A phenylalanine on a surface loop marks this site on cytochrome c from Nonlabens, and an 87-residue minibinder is modelled with two helices lying against it. The structures, like every gain or loss in binding described here, come from calculation rather than experiment.

Target: MKNTLLLIVIIASSSYASSQNLHLYGGADYTEYLGCMDCSRFDSKSIWNAFGDYGSSFSKTSIWNDLNNYGDPNNPLSPWNSVSNKAPKIIDDVGKFQGYLTANPSEKERSNSRLATELTKNYKKIPGDLGKWYKKLVVDYSKM

Starting binder: QKTYKEKYEEQLSNAEKQTKKVKKEAKKAGLSKSKLKKQLTKIEDDFTREMENILEYDGPDMTDEDKELIKKRIEKIKEYIKKRMKQ

The predicted pose of the binder on its target:
């Protein structure tokens, strides 16, 4: 009983310390779900799951697919477009807007989080090894 | 709540489904054999990397017997991907 309660408190504290899960919504009306930025790489919603709808370089809903609306840096719906005002929104688990995931430095509400900044900085390299970048940007960064 | 064994089984199933989907869409889009092979090679590389990371886990719900069975299934899926590359 006491050890179980301590474990639950530690898990809950880790959740609060690591932040709420952050979700991407894109498209012209922001209704297209594009995945979870900081979920476990085993989660079906995770952008870090190489075989999921949101992490595969071949999925229509993946920001890593450079042949679709959301991964092509020349597409205005893509977070990697440096001049667009239509990049995806970051929304937390309670529905609160947390900024845009965008490479456009002129976007007034551009997310300034380290995760969002590193994604826009490294988007060409990340899909080459999602496991390495997940460890670096989500797992190891939370220890800093 | 899923166990690590269940998570492994799901990732194995997803890799197979993605291989089928990529090949089907490539035929529909008229991709060259070279471009299809490049895509399937990336799927195989991603699969290998993901499975190696998972097999390094020594959690209490993964016995040595479980790991050996998963290794055999990994090899079968690699063979499946390579077979699709030859078409």
């Amino acid at each position: 009983m006491k050890n179980t309660l301590l474990l639950i408190v530690i898990i809950a504290s880790s959740s609060y310390a690591s932040s709420q899960n952050l979700h991407l919504y894109g498209g012209a009306d922001y209704t297209e779900y594009l995945g979870c930025m900081d979920c476990s790489r085993f989660d079906s919603k995770s952008i870090w799951n190489a075989f999921g709808d949101y992490g595969s370089s071949f999925s229509k809903t993946s920001i890593w697919n450079d042949l679709n609306n959301y991964g092509d840096p020349n597409n205005p719906l893509s977070p990697w477009n440096s001049v667009s005002n239509k990049a995806p929104k970051i929304i937390d688990d309670v529905g609160k807007f947390q900024g845009y995931l965008t490479a456009n430095p002129s976007e007034k509400e551009r997310s300034n989080s380290r995760l969002a900044t590193e994604l826009t900085k490294n988007y060409k390299k990340i899909p080459g090894d999602l496991g390495k970048w997940y460890k670096k940007l989500v797992v190891d960064y939370s220890k800093m | 709540q899923k166990t690590y064994k269940e998570k492994y089984e799901e990732q194995l199933s997803n890799a197979e489904k993605q291989t089928k989907k990529v090949k089907k869409e490539a035929k529909k889009a008229g991709l060259s054999k070279s471009k299809l092979k490049k895509q399937l090679t990336k799927i195989e590389d991603d699969f290998t990397r993901e499975m190696e990371n998972i097999l390094e886990y020594d959690g209490p719900d993964m016995t040595d017997e479980d790991k050996e069975l998963i290794k055999k299934r990994i090899e079968k899926i690699k063979e499946y991907i390579k077979k699709r590359m030859k078409q």

That phenylalanine is the target's F51, flanked in the site by F42 and F58. Each variant is compared with the baseline, the best design up to that point.

We begin with N14M and Q18L in the binder's first helix, where N14 rests on the target's F51 and Q18 hydrogen-bonds to its S56. The pair is predicted to improve binding and enters the baseline. M14 reaches target residues S44, N49 and F51, while L18 lies against F51 and S56. Nonpolar side chains probably cover the aromatic ring better than amides do, though the credit cannot be divided.

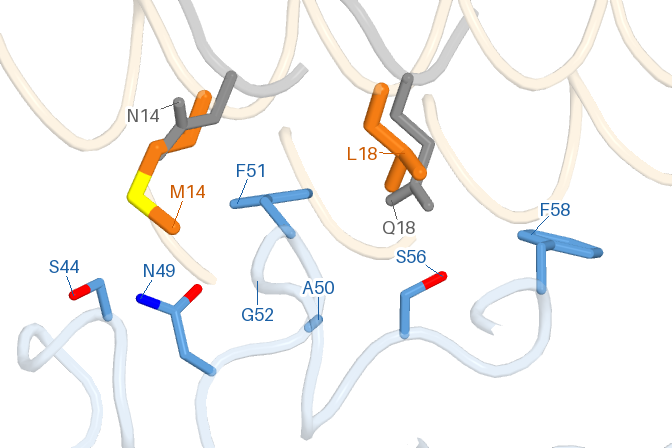
N14M and Q18L near the target's S44, N49, F51 and S56, with old side chains gray, new ones orange and target residues blue. Dashes in these pictures mark polar contacts in a single prediction; a bond that most other predictions lack is treated as absent in the text.

Y4W replaces a first-helix tyrosine that has no stable contact with the target. Computed binding goes up sharply, and W4 is kept. It makes no lasting contact either, but the binder's L18 now meets the target's F58, and its Y57 meets K135. The effect seems indirect, and the contacts do not reveal its cause.

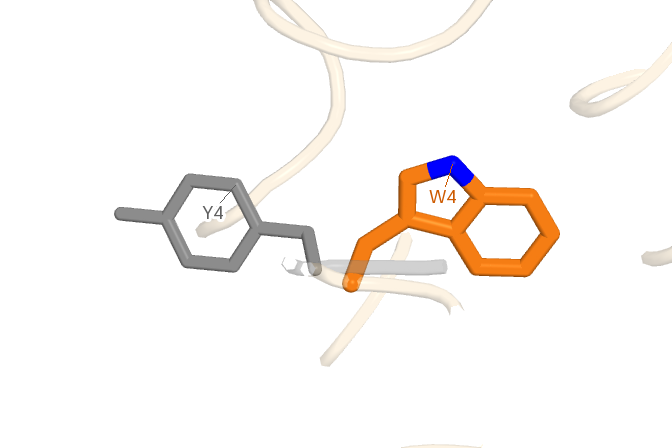
Y4W, with the old binder superposed on the new pose and no target residue near enough to draw.

In the second helix, D46T alters an aspartate lying against the target's A50 and F51. The calculation strongly disfavors it. T46 touches only F51 and the binder shifts, bringing its N53 against the target's G131 but breaking the hydrogen bond from its K42 to the backbone of target P127. Aspartate's charge may help position that lysine.

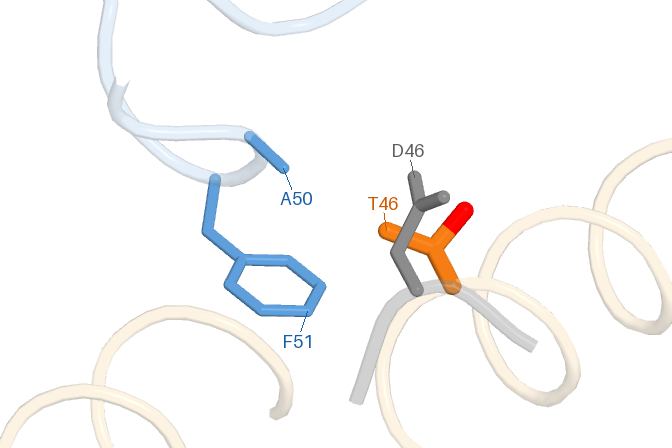
D46T beside the target's A50 and F51.

Next come L18I and R49E. The binder's L18 covers target F51, S56 and F58, and its R49 forms a salt bridge with target D129. The result is a large predicted loss, with no reliable bound arrangement. Glutamate could repel D129, and isoleucine's branch near the backbone could fit poorly; either might be responsible.

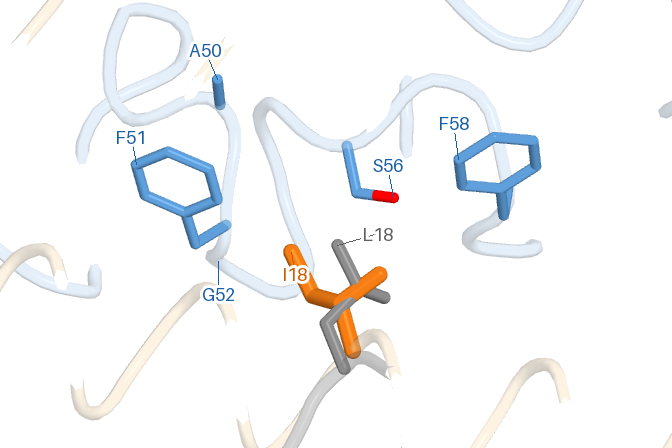
L18I superposed on the baseline pose, near the target's F51, S56 and F58.

K7Q and V22F change first-helix residues that touch the target's F42 and F58, respectively. Together they are predicted to weaken binding greatly. Q7 only grazes F42, while F22 stays on F58. The binder moves, gaining contacts such as a hydrogen bond from Q11 to the target's F42 backbone, but losing those of M14, D46 and Y57 with target N49, F51 and K135, respectively. The bulkier F22 may force this move, although it is not tested alone.

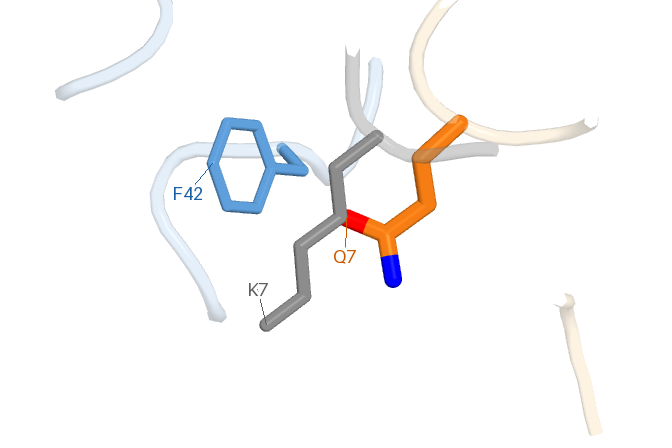
K7Q beside the target's F42.

Q11T is paired with L18S. The binder's Q11 touches target F42 and F51 and hydrogen-bonds to N49, while L18 spans F51, S56 and F58. Computed binding falls steeply, and the model cannot place the binder with confidence. Both replacements are shorter, so they plausibly leave the target's rings uncovered.

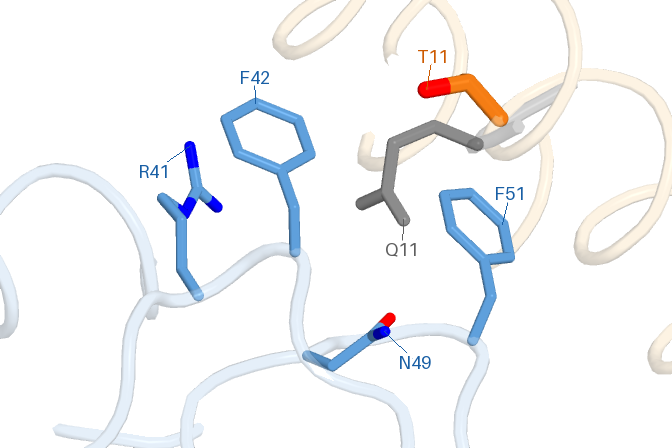
Q11T near the target's F42, N49 and F51.

A15T enlarges a first-helix alanine sitting on the target's F51. This is predicted to impair binding severely. T15 still touches the ring, but the binder's L18 comes away from target F58, suggesting that extra bulk props the helix off the surface.

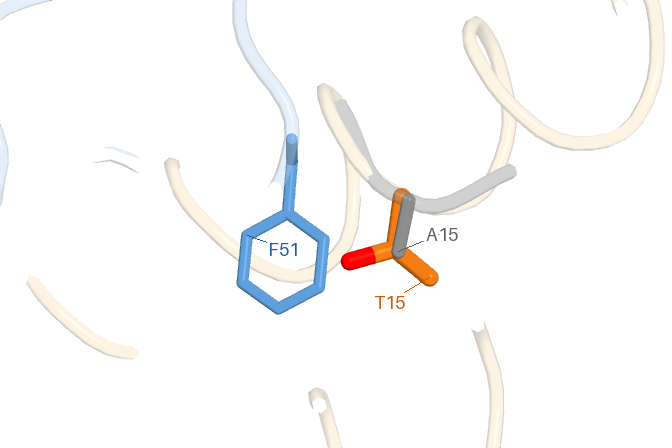
A15T against the target's F51.

D46N swaps the aspartate beside target A50 and F51 for an amide of similar shape. A large predicted loss follows. N46 keeps both neighbors, yet the binder's K42 trades target P127 for a hydrogen bond to S57, and its E50 leaves F51. Since shape changes little, the negative charge probably matters, as the threonine also suggests.

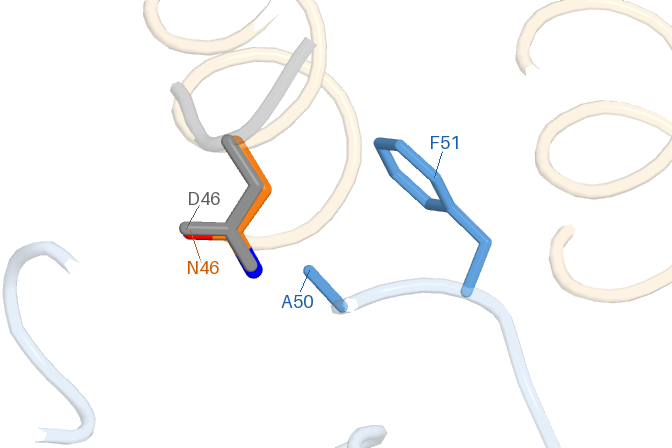
D46N beside the target's A50 and F51.

With A15N, we return to the alanine on the target's F51. The variant is heavily disfavored by the calculation. N15 still touches F51, so the contacts alone offer no explanation. Like threonine, however, asparagine is larger and more polar than alanine, which may not suit such close quarters.

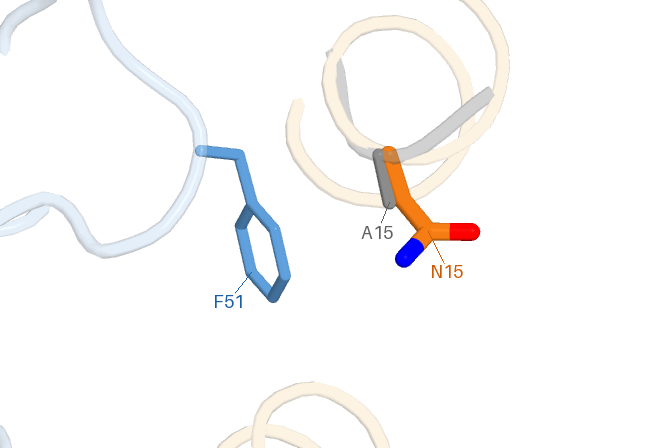
A15N against the target's F51.

M14N and L18E replace the methionine on target S44, N49 and F51 and the leucine on F51, S56 and F58. Computed binding drops a long way, and no dependable pose emerges. Nonpolar cover is removed at both positions, and burying a carboxylate beside aromatic rings is likely to be costly.

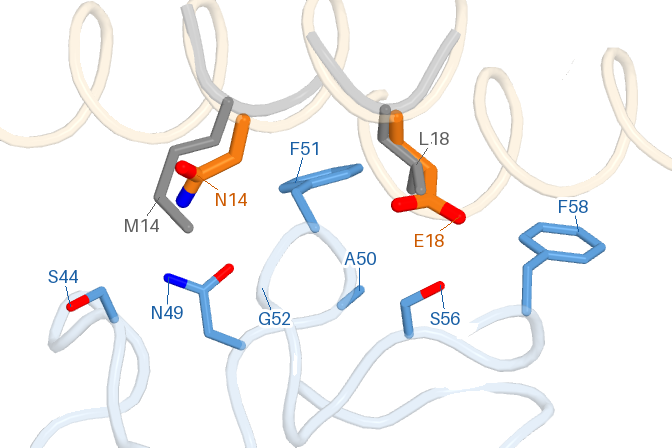
M14N and L18E superposed on the baseline pose, near the target's S44, N49, F51, S56 and F58.

L18I is now combined with N53G. The leucine lies across target F51, S56 and F58, and the binder's N53, in the second helix, touches target R41. The pair is predicted to weaken binding drastically, leaving the binder's placement uncertain. Glycine removes a side chain and tends to loosen helices. Two losses involving I18 cast suspicion on isoleucine too, but neither isolates it.

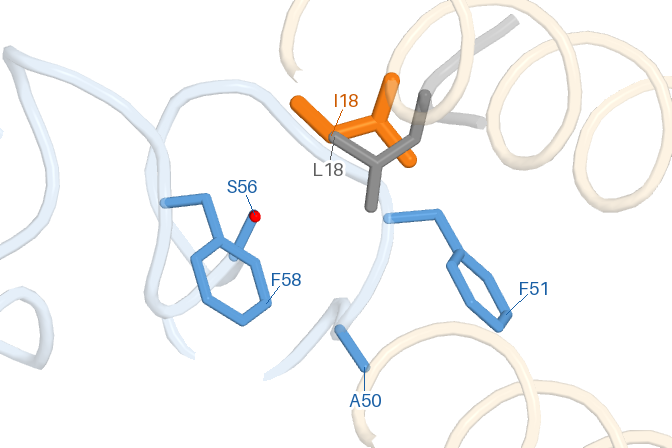
L18I near the target's F51, S56 and F58.

K42L changes the second-helix lysine that leans on target F58 and hydrogen-bonds to the P127 backbone. Computed binding goes down. L42 retains the ring contact but has no side-chain donor, so the missing hydrogen bond is the likely cost.

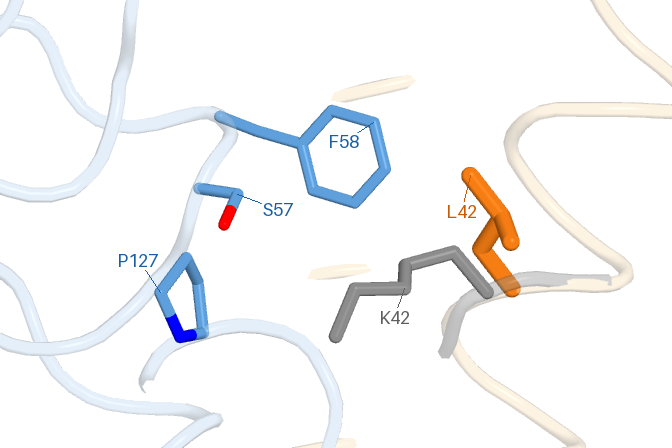
K42L near the target's S57, F58 and P127.

I43V and D46L alter second-helix residues that touch the target's F58 and its A50 and F51, respectively. The calculation strongly disfavors the combination and finds no convincing complex. Valine offers F58 less surface, and leucine, like the earlier replacements for D46, lacks the charge. Their separate effects are unknown.

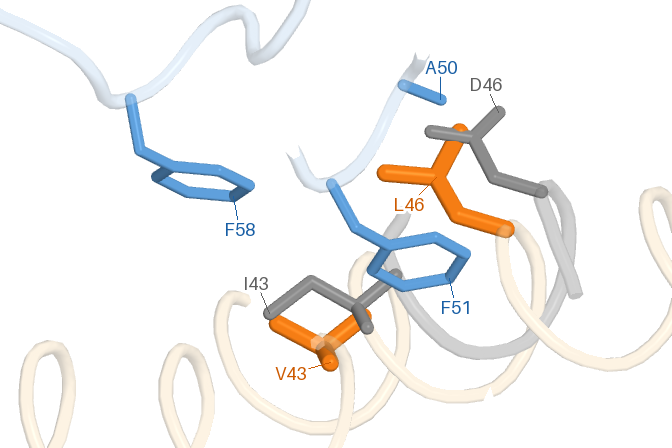
I43V and D46L near the target's A50, F51 and F58.

E50Y replaces a second-helix glutamate that forms a salt bridge with target R41 and touches F51. The predicted loss is large. Y50 lies against R41 and F42, while the binder's L18 slips off target S56. Aromatic contact apparently cannot make up for the charge pair and the contact with F51.

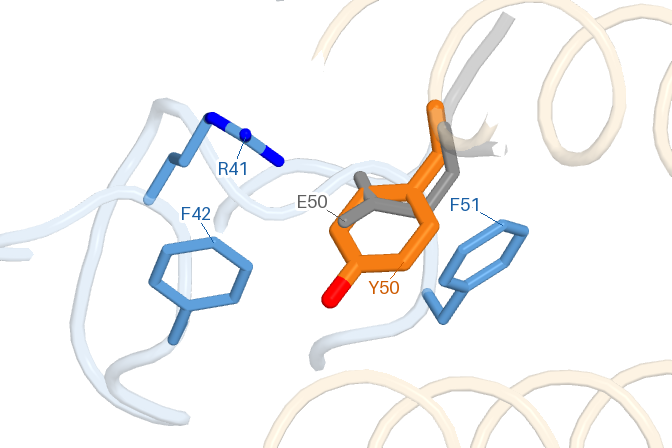
E50Y among the target's R41, F42 and F51.

M14K puts a lysine in place of the methionine on target S44, N49 and F51. It is predicted to impair binding greatly. K14 keeps F51 and hydrogen-bonds to the target's F42 backbone, but gives up S44 and N49, and the binder's E50 loses F51. An uncharged, flexible chain appears to suit this spot better.

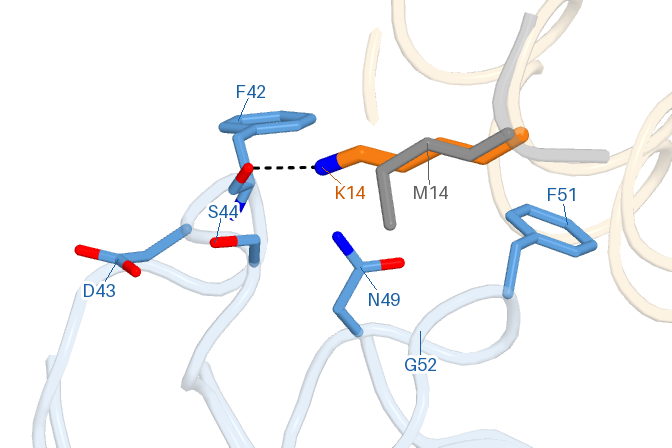
M14K near the target's F42, S44, N49 and F51.

Y57W enlarges the second-helix aromatic residue resting on target K135. The calculation favors it, and it joins the baseline. W57 reaches target R41 and Y134 as well as K135, although the binder's L18 loses F58. The broader indole probably covers more of this patch, where long basic side chains can lie along a ring.

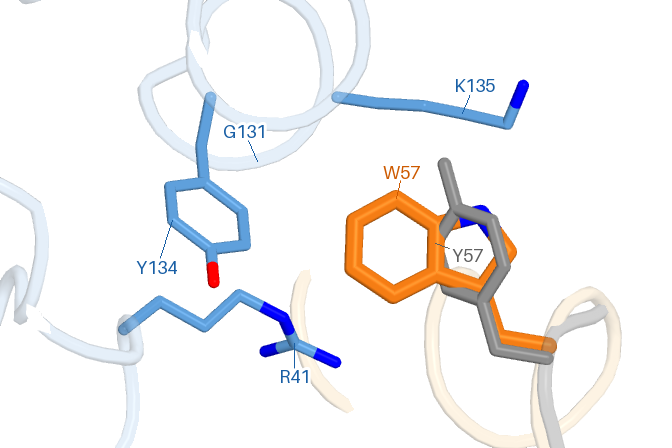
Y57W near the target's R41, Y134 and K135.

D46T is tried on this new baseline, where the aspartate still touches target A50 and F51. Computed binding goes down sharply. T46 keeps only F51, and although the binder's L18 regains target F58, its Q11, M14 and K42 lose their links to target N49, S44 and P127, respectively. Every lone replacement of D46 breaks that P127 hydrogen bond, supporting an organizing role for the aspartate.

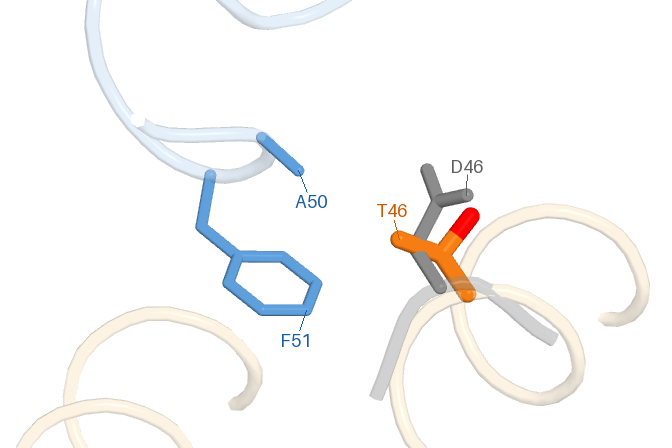
D46T in the W57 design, beside the target's A50 and F51.

The best design overall carries Y4W, N14M, Q18L and Y57W. It has a confidently modelled interface and a large predicted gain over the start.

Final binder: QKTWKEKYEEQLSMAEKLTKKVKKEAKKAGLSKSKLKKQLTKIEDDFTREMENILEWDGPDMTDEDKELIKKRIEKIKEYIKKRMKQ

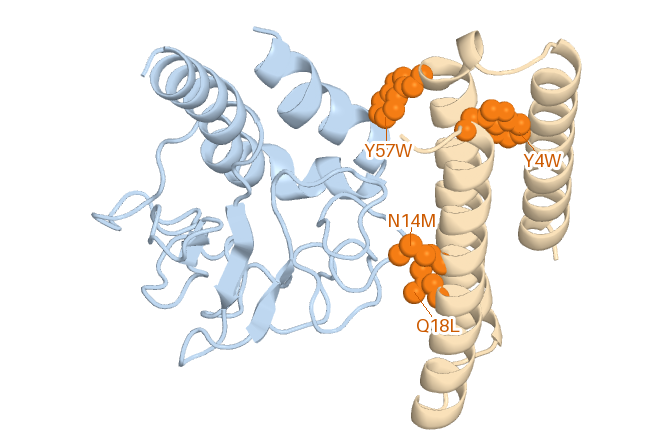
The whole final complex, with the target pale blue, the binder pale orange and side chains that differ from the start as orange spheres.

For this target, the predictions favor close, largely nonpolar cover of F51, supplied by the binder's flexible M14, small A15 and L18, with F47 alongside. The binder's V22 and I43 meet target F58, and a broad aromatic at binder position 57 suits the patch formed by target R41, Y134 and K135. W4 is also favored, despite having no steady contact.

Around this core, the predictions favor keeping the binder's D46 and E50 acidic, with E50 paired to target R41, and retaining K42 as a donor to the target's P127 backbone. The binder's Q11 and R49 bond to target N49 and D129, though neither is tested alone. The mutations to avoid, by these calculations, add polar bulk at binder position 15, put lysine at 14, or remove the charge at 42, 46 or 50. Replacing L18 also looks risky, on evidence from paired mutations only.